Side-chain replacements in a minibinder against UPF0125 protein Ga0123462_0948

The target was the UPF0125 protein Ga0123462_0948 from Pseudomonadota, or possibly one domain of it.

Target sequence: MHVSVVYALPHQQFIEELDVPEGTTAEDAVRSSGLLEKCPEIDLKTNKLGIYAKLVQASQELYDGDRVEIYRSLPRKPRDAHAVDDKKARIRAKKERVSEEHSE

The site spanned several strands and their neighboring loops, and the binder was a helical miniprotein of 67 residues.

Starting binder: SYEMVAARILAEIRRQFGREPSPEFIARVRRTVVRLARELGIEDPEDLYDQVLPLMKAEFRMRLRRQ

Modelled complex:
Amino acid sequence: MHVSVVYALPHQQFIEELDVPEGTTAEDAVRSSGLLEKCPEIDLKTNKLGIYAKLVQASQELYDGDRVEIYRSLPRKPRDAHAVDDKKARIRAKKERVSEEHSE
Amino acid sequence: SYEMVAARILAEIRRQFGREPSPEFIARVRRTVVRLARELGIEDPEDLYDQVLPLMKAEFRMRLRRQ
Repeated sequence: MHVSVVYALPHQQFIEELDVPEGTTAEDAVRSSGLLEKCPEIDLKTNKLGIYAKLVQASQELYDGDRVEIYRSLPRKPRDAHAVDDKKARIRAKKERVSEEHSE
Repeated sequence: SYEMVAARILAEIRRQFGREPSPEFIARVRRTVVRLARELGIEDPEDLYDQVLPLMKAEFRMRLRRQ
């Protein structure tokens, strides 16, 4: 069956078209695409997957014509923000963006 | 607002590709903005723009190859 895998960054869009066996999962297609090697920042524990803008689990079985989309990782919850990286900088930047939009 | 994000995406696609998107593609951008905001829980319009724009660029380019 024919499927595609897309990882779209602001300045570069990676599109890989594959022929895969029936029973192939979203994770299988991503790994077969070579995108994990081209873009080492992709981590299937943190980057969500979707098919035509609908979230799926990595175990989701694919069908002919499916486009697997790898979404960029974005913090959404305080729990995710308690990781050991620079949480204060991210929270401050989010507050500034919200303040700017409040004027509209 | 979702309409402002969609309008920004369409403006950038017009600028980058030098083409007016079809009414069908315009509708698809609007639907994708709403759908991904809900699915990914994105409330910040700038984060939503950053997530959706590259995906719509990829889709627009794929549609051009089929013409």

At the outset, the binder's second helix lay against target loop residues K48, A53, L55 and Y71. Its third helix ran past target R72 and P10 and across strand residues including A8, L9, Q13, I15, R67 and E69. All structures and effects came from comparing computed models of the interface, and none was measured. Each trial was built on and compared with the current lead, the best design up to that point.

1. Replacing T with E at binder position 32 was computed to be strongly unfavorable. The threonine, in the second helix, had rested against target A53, and the glutamate variant could not be placed on the target with confidence. A longer, charged side chain may have been a poor match for that small nonpolar contact. The starting design remained the current lead.

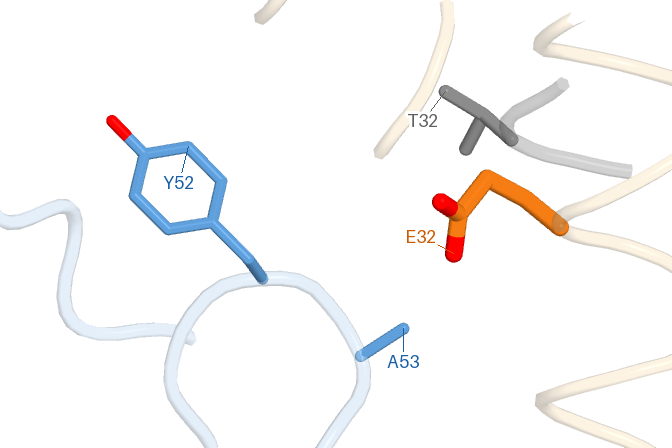
T to E at position 32, with the old side chain in gray, the new one in orange and target Y52 and A53 in blue. Dashes in these pictures mark polar contacts in a single prediction; the text goes by what most predictions agree on, which may be fewer bonds.

2. D to E at position 50 left predicted affinity about the same. In the third helix, the aspartate had formed a backbone hydrogen bond with target R72, whereas the glutamate only grazed that residue. Losing the bond carried no evident cost, but the replacement was not kept.

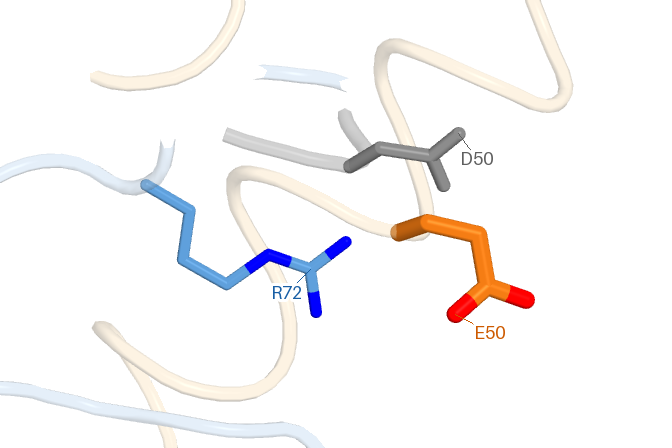
D to E at position 50, beside target R72.

3. With D to E at position 44, predicted affinity was essentially unchanged. Neither acid made steady contact with the target from this loop position. Nearby, binder I42 lost its contact with target L74, apparently without consequence. D44 was retained.

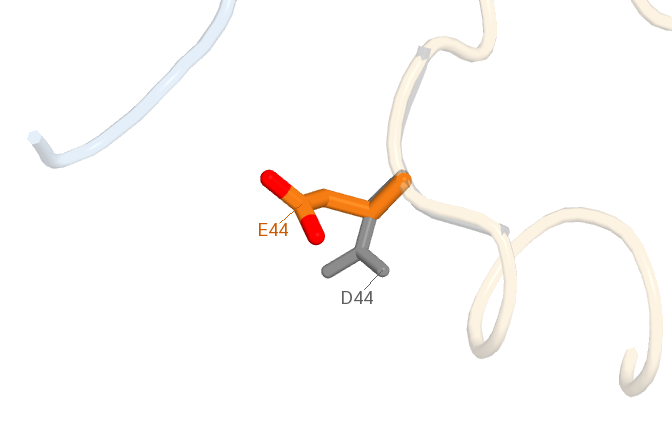
D to E at position 44, with the old binder overlaid on the new pose and no target residue close enough to draw.

4. Predicted affinity decreased on changing R to W at position 28. The arginine, in the second helix, had only brushed target Y52. The tryptophan variant yielded no reliable binding arrangement, so the contacts could not show whether added bulk or lost charge was responsible. It was discarded.

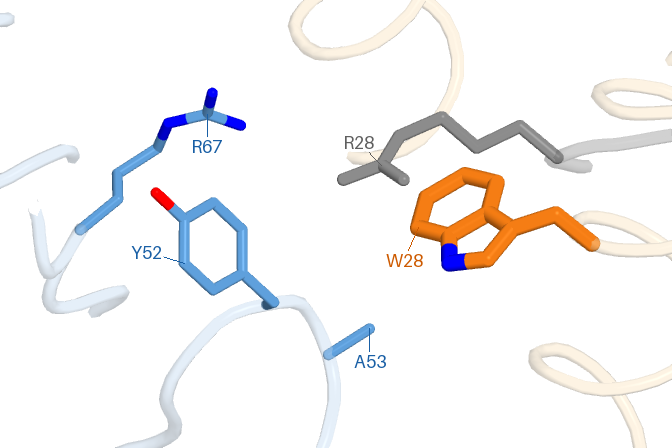
R to W at position 28, with target Y52, A53 and R67.

5. D to P at position 47 was computed to be roughly neutral. Both residues made only marginal contact with target L74, although the binder shifted on the target. Proline is often tolerated near the beginning of a helix, which may explain its acceptance this early in the third. The current lead stayed as it was.

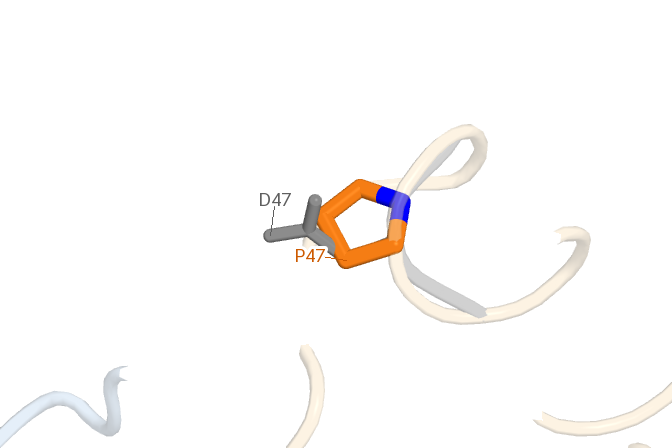
D to P at position 47, with the old binder overlaid on the new pose and no target residue within drawing range.

6. P to G at position 54 increased predicted affinity. The proline, within the third helix, had pressed against target A8, L9 and P10. Glycine only skimmed these residues and target Q13, while binder R65 gained a salt bridge with target E17. Removing the ring may have relieved crowding and let the helix settle better along the strands. This variant became the current lead.

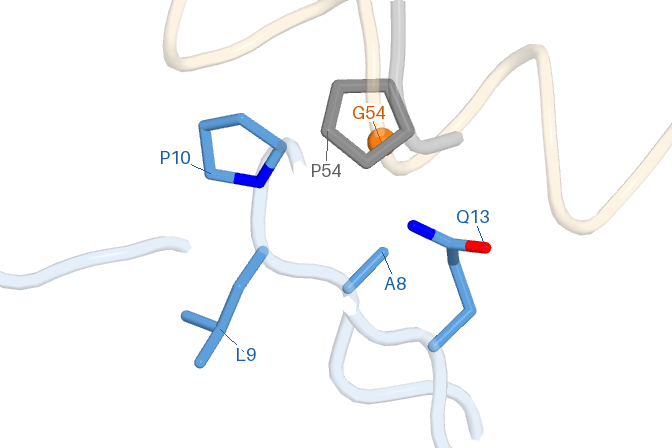
P to G at position 54, facing target A8, L9, P10 and Q13.

7. Exchanging E for Y at position 43 made no appreciable difference to predicted affinity. This loop position had no lasting contact with the target before or after, so the aromatic ring apparently found no surface to settle on. The replacement was not carried forward.

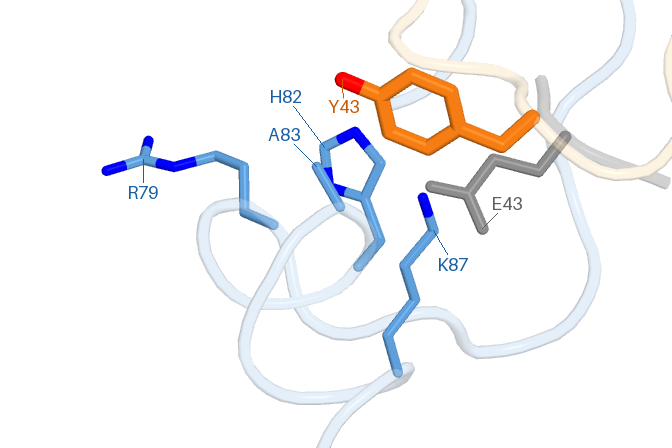
E to Y at position 43, with target R79, H82, A83 and K87.

8. Q to M at position 51 was computed to be favorable. The glutamine, in the third helix, had lain against target Y71 and R72 and hydrogen-bonded to the R72 backbone. Methionine gave up that bond, kept both packing contacts and also reached target L74. Its flexible, nonpolar chain plausibly suited the surface between the tyrosine and the leucine. M51 joined G54 in the current lead.

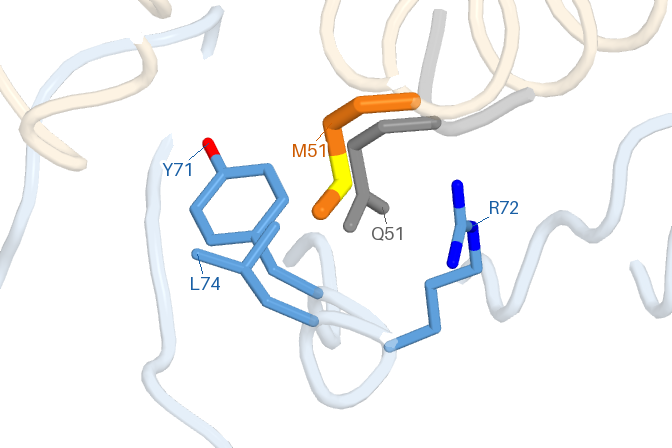
Q to M at position 51, among target Y71, R72 and L74.

9. Two replacements, M to R at position 4 and R to I at position 61, together increased predicted affinity. Position 4, in the first helix, had no steady target contact in either form. In the third helix, R61 had hydrogen-bonded to target Q13, and I61 instead packed against target I15. That hydrophobic pairing offered a likely explanation, but neither replacement was tested alone. Both entered the current lead.

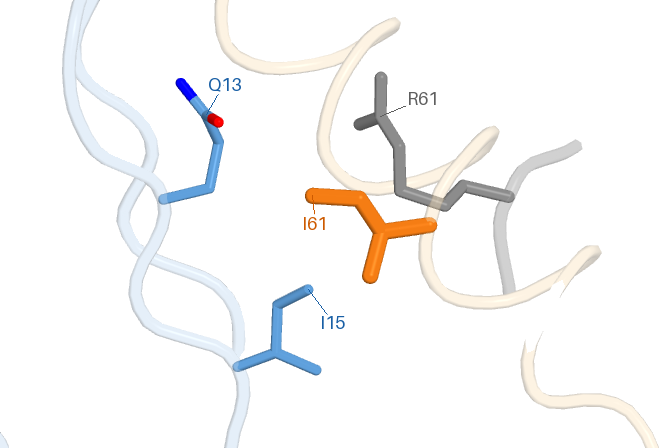
R to I at position 61, with target Q13 and I15.

10. When R to W at position 35 was paired with D to F at position 47, predicted affinity decreased sharply. Binder R35, in the second helix, had been near the like charge of target K54, and tryptophan instead contacted target A53 and hydrogen-bonded to its backbone. Position 47 moved its contact from target L74 to P75. Meanwhile, binder E39 lost its hydrogen bond to the backbone of target L55. That loss may have outweighed the new contacts, though the two replacements could not be judged separately. Both were dropped.

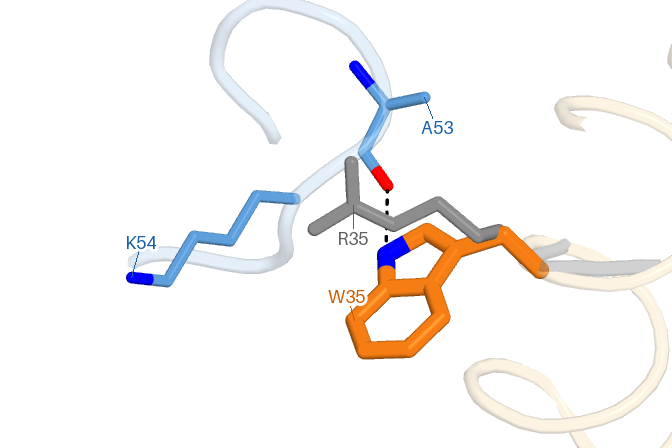
R to W at position 35, near target A53 and K54, with the old binder overlaid on the new pose.

11. E to L at position 39 was computed to be highly unfavorable. From the second helix, the glutamate had both touched target L55 and hydrogen-bonded to its backbone. Leucine kept only the packing, and binder L40 lost its own contact with that target residue. The result suggested that this position needed a hydrogen-bond acceptor more than extra hydrophobic surface. E39 stayed.

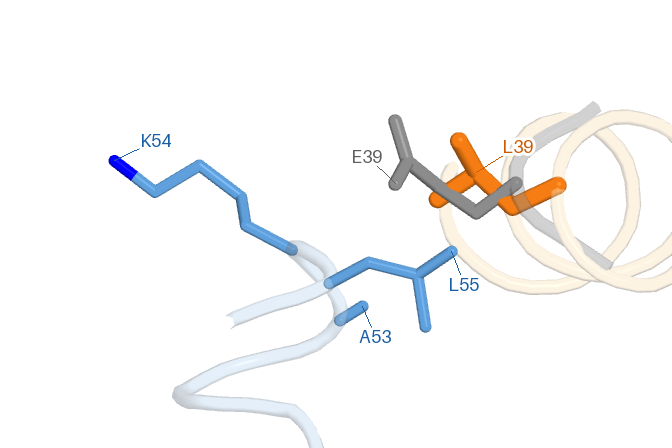
E to L at position 39, beside target A53, K54 and L55.

12. Changing G to A at position 54 decreased predicted affinity. Alanine made firmer contact with target A8 and L9 than glycine had. As with the original proline, more contact went with a poorer result, suggesting that even a methyl group hindered the helix's approach. Glycine was retained.

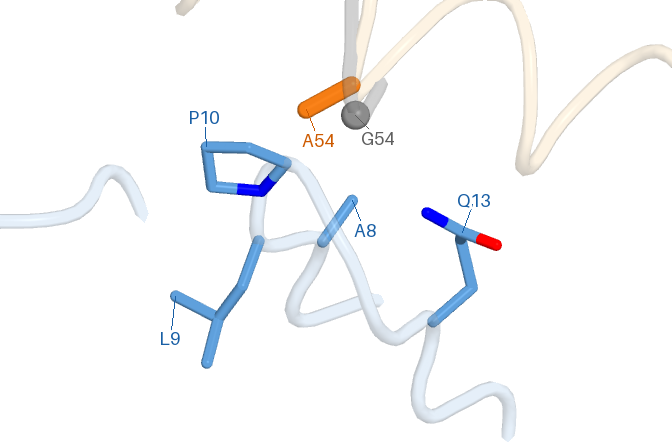
G to A at position 54, facing target A8, L9, P10 and Q13.

13. K to R at position 57 produced a large decrease in predicted affinity. Both residues hydrogen-bonded from the third helix to the backbone of target P10, but arginine lost the lysine's packing against target Q13, which binder I61 picked up. The broad guanidinium group may have fitted less well than the slender lysine, although these modest contact changes did not explain the size of the effect. K57 was kept.

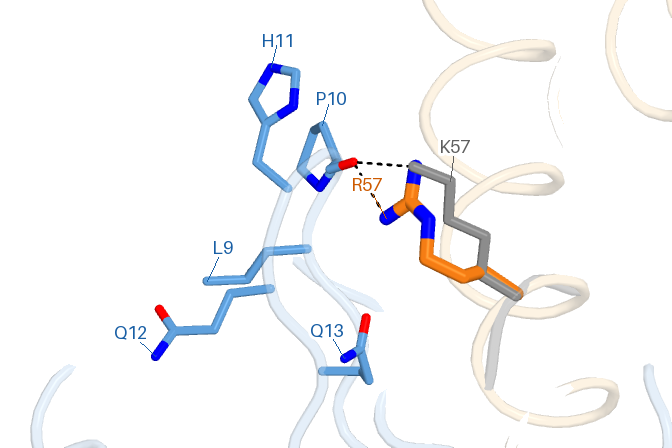
K to R at position 57, with target L9 through Q13 and the old binder overlaid on the new pose.

14. The combination of D to I at position 47 and M to S at position 51 was computed to be about neutral. Position 47 traded target L74 for P75, and serine kept only faint contact with target R72 and L74. The binder shifted, and its D50 exchanged a salt bridge with target R72 and packing against target P10 for a backbone hydrogen bond to R72. The new contacts may have offset the loss of methionine, which was evidently not indispensable in this setting. The pair was not adopted.

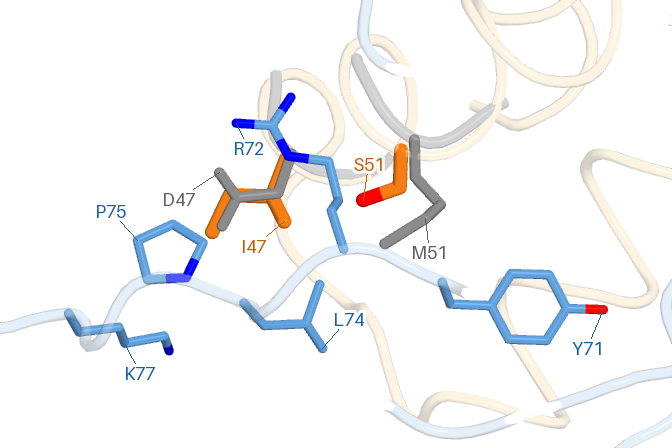
D to I at position 47 and M to S at position 51, with target Y71, R72, L74, P75 and K77.

15. For M to Y at position 51, predicted affinity decreased steeply. Tyrosine hydrogen-bonded to the backbone of target R72, S73 and L74 and reached target P75. However, it lost the methionine's contact with target Y71, and binder D47 came away from target L74. The rigid ring may have been too large to sit where methionine had, at a cost the new bonds did not repay. The current lead was unchanged.

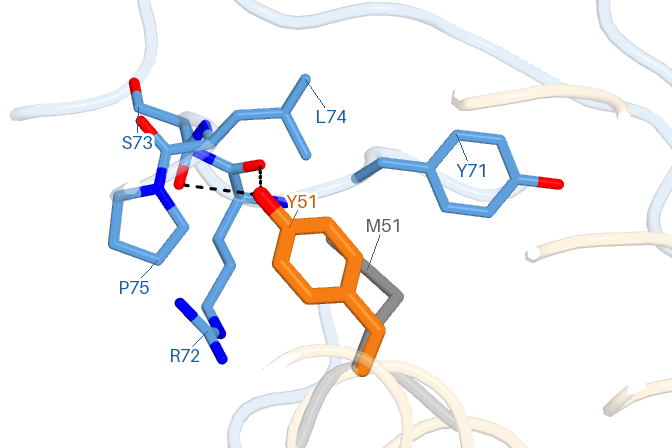
M to Y at position 51, along target Y71 through P75.

16. E to W at position 39, together with D to E at position 44, was computed to be strongly unfavorable. Tryptophan lay against target K54 and L55 without the glutamate's backbone hydrogen bond, and position 44 still made no steady contact. As the binder shifted, its T32 met target A53, but its L40 left target L55 and its D47 left target L74. Since the replacement at 44 had been neutral in an earlier design, the one at 39 was the likelier cause. Neither was kept.

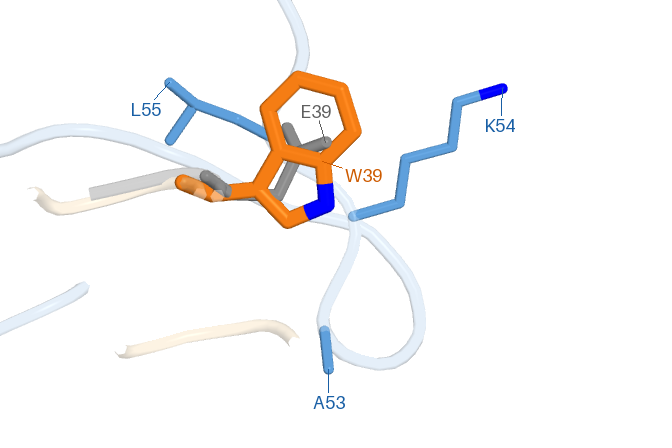
E to W at position 39, beside target A53, K54 and L55.

17. Introducing D to Y at position 44 and M to W at position 51 greatly decreased predicted affinity. The loop tyrosine found no steady partner. Tryptophan kept the methionine's contacts and added target S73, but binder L40 and D47 parted from target K48 and L74, respectively, and binder D50 lost its salt bridge with target R72. A bulky ring at 51 may again have disturbed its neighbors, although a contribution from position 44 could not be excluded. Both replacements were set aside.

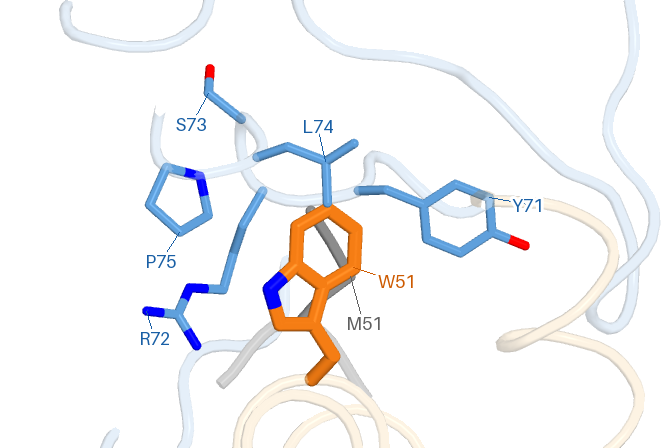
M to W at position 51, along target Y71 through P75.

18. I to D at position 61 was computed to be very unfavorable. Aspartate scarcely reached target I15, against which isoleucine had packed. The binder moved, and its own L55 gained contact with target Y71. A short, charged side chain was probably a poor partner for the nonpolar target I15, which supported a hydrophobic role for this position. I61 remained.

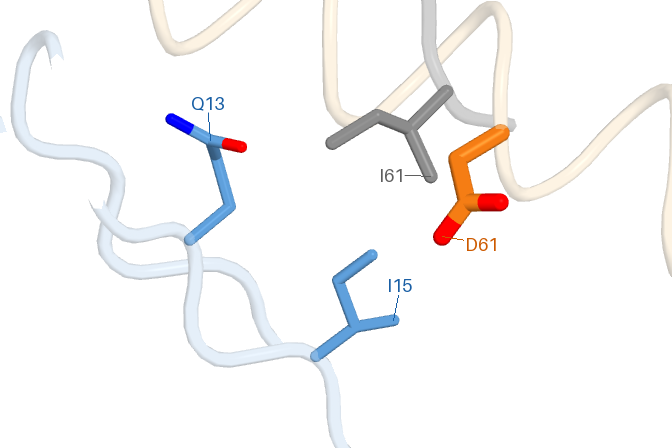
I to D at position 61, with target Q13 and I15.

19. With L to F at position 36 and L to R at position 40, both in the second helix, predicted affinity decreased by a wide margin. Phenylalanine kept the contacts with target A53 and Y71. Arginine added hydrogen bonds to target Y71 and the A53 backbone but no longer touched target K48. The binder shifted, losing the packing of its E39 against target L55 and its M51 against target Y71, as well as the salt bridge from its D50 to target R72. Extra bulk or a positive charge near target K48 could have been responsible, but the trial did not separate them. Neither replacement was kept.

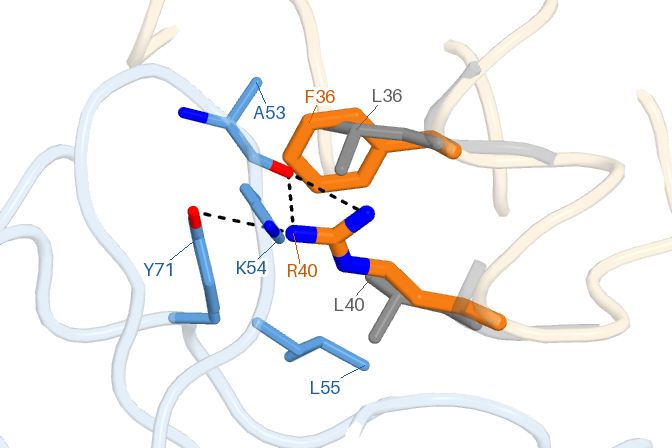
L to F at position 36 and L to R at position 40, with target A53, K54, L55 and Y71 and the old binder overlaid on the new pose.

The best design overall was the one from trial 9, whose predicted affinity was far above that of the start and whose interface was modelled with confidence. It carried M to R at position 4, Q to M at position 51, P to G at position 54 and R to I at position 61.

Final binder: SYERVAARILAEIRRQFGREPSPEFIARVRRTVVRLARELGIEDPEDLYDMVLGLMKAEFIMRLRRQ

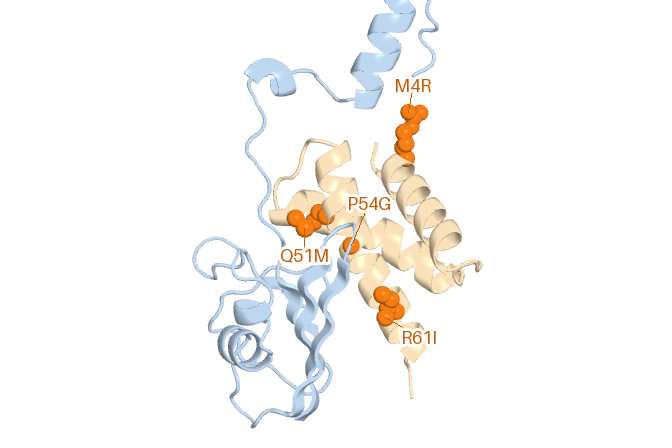
The final complex, with the target in pale blue, the binder in pale orange and side chains that differ from the start as orange spheres.

On the binder's second helix, the predictions favored glutamate at 39, bonded to the backbone of target L55, with leucines at 36 and 40 against target Y71 and its neighbors. On the third helix, they favored a flexible nonpolar residue at 51 beside target Y71 and L74, glycine at 54 opposite target A8 to P10, lysine at 57 reaching the target P10 backbone, and a hydrophobic residue at 61 on target I15. Binder A58 and M62 also covered I15, and binder D50 and E59 formed salt bridges with target R72 and R67, though the value of these contacts was not isolated.

The predictions disfavored aromatic rings at 51, alanine or proline at 54, arginine at 57, acidic residues at 32 or 61, tryptophan at 28 and hydrophobic replacements at 39. The paired enlargements at 35 and 47, and at 36 and 40, also fared poorly, while loop positions 43 and 44 offered no gain. Across the site, the models generally preferred side chains that preserved the surrounding fit over larger ones that added contacts at their neighbors' expense.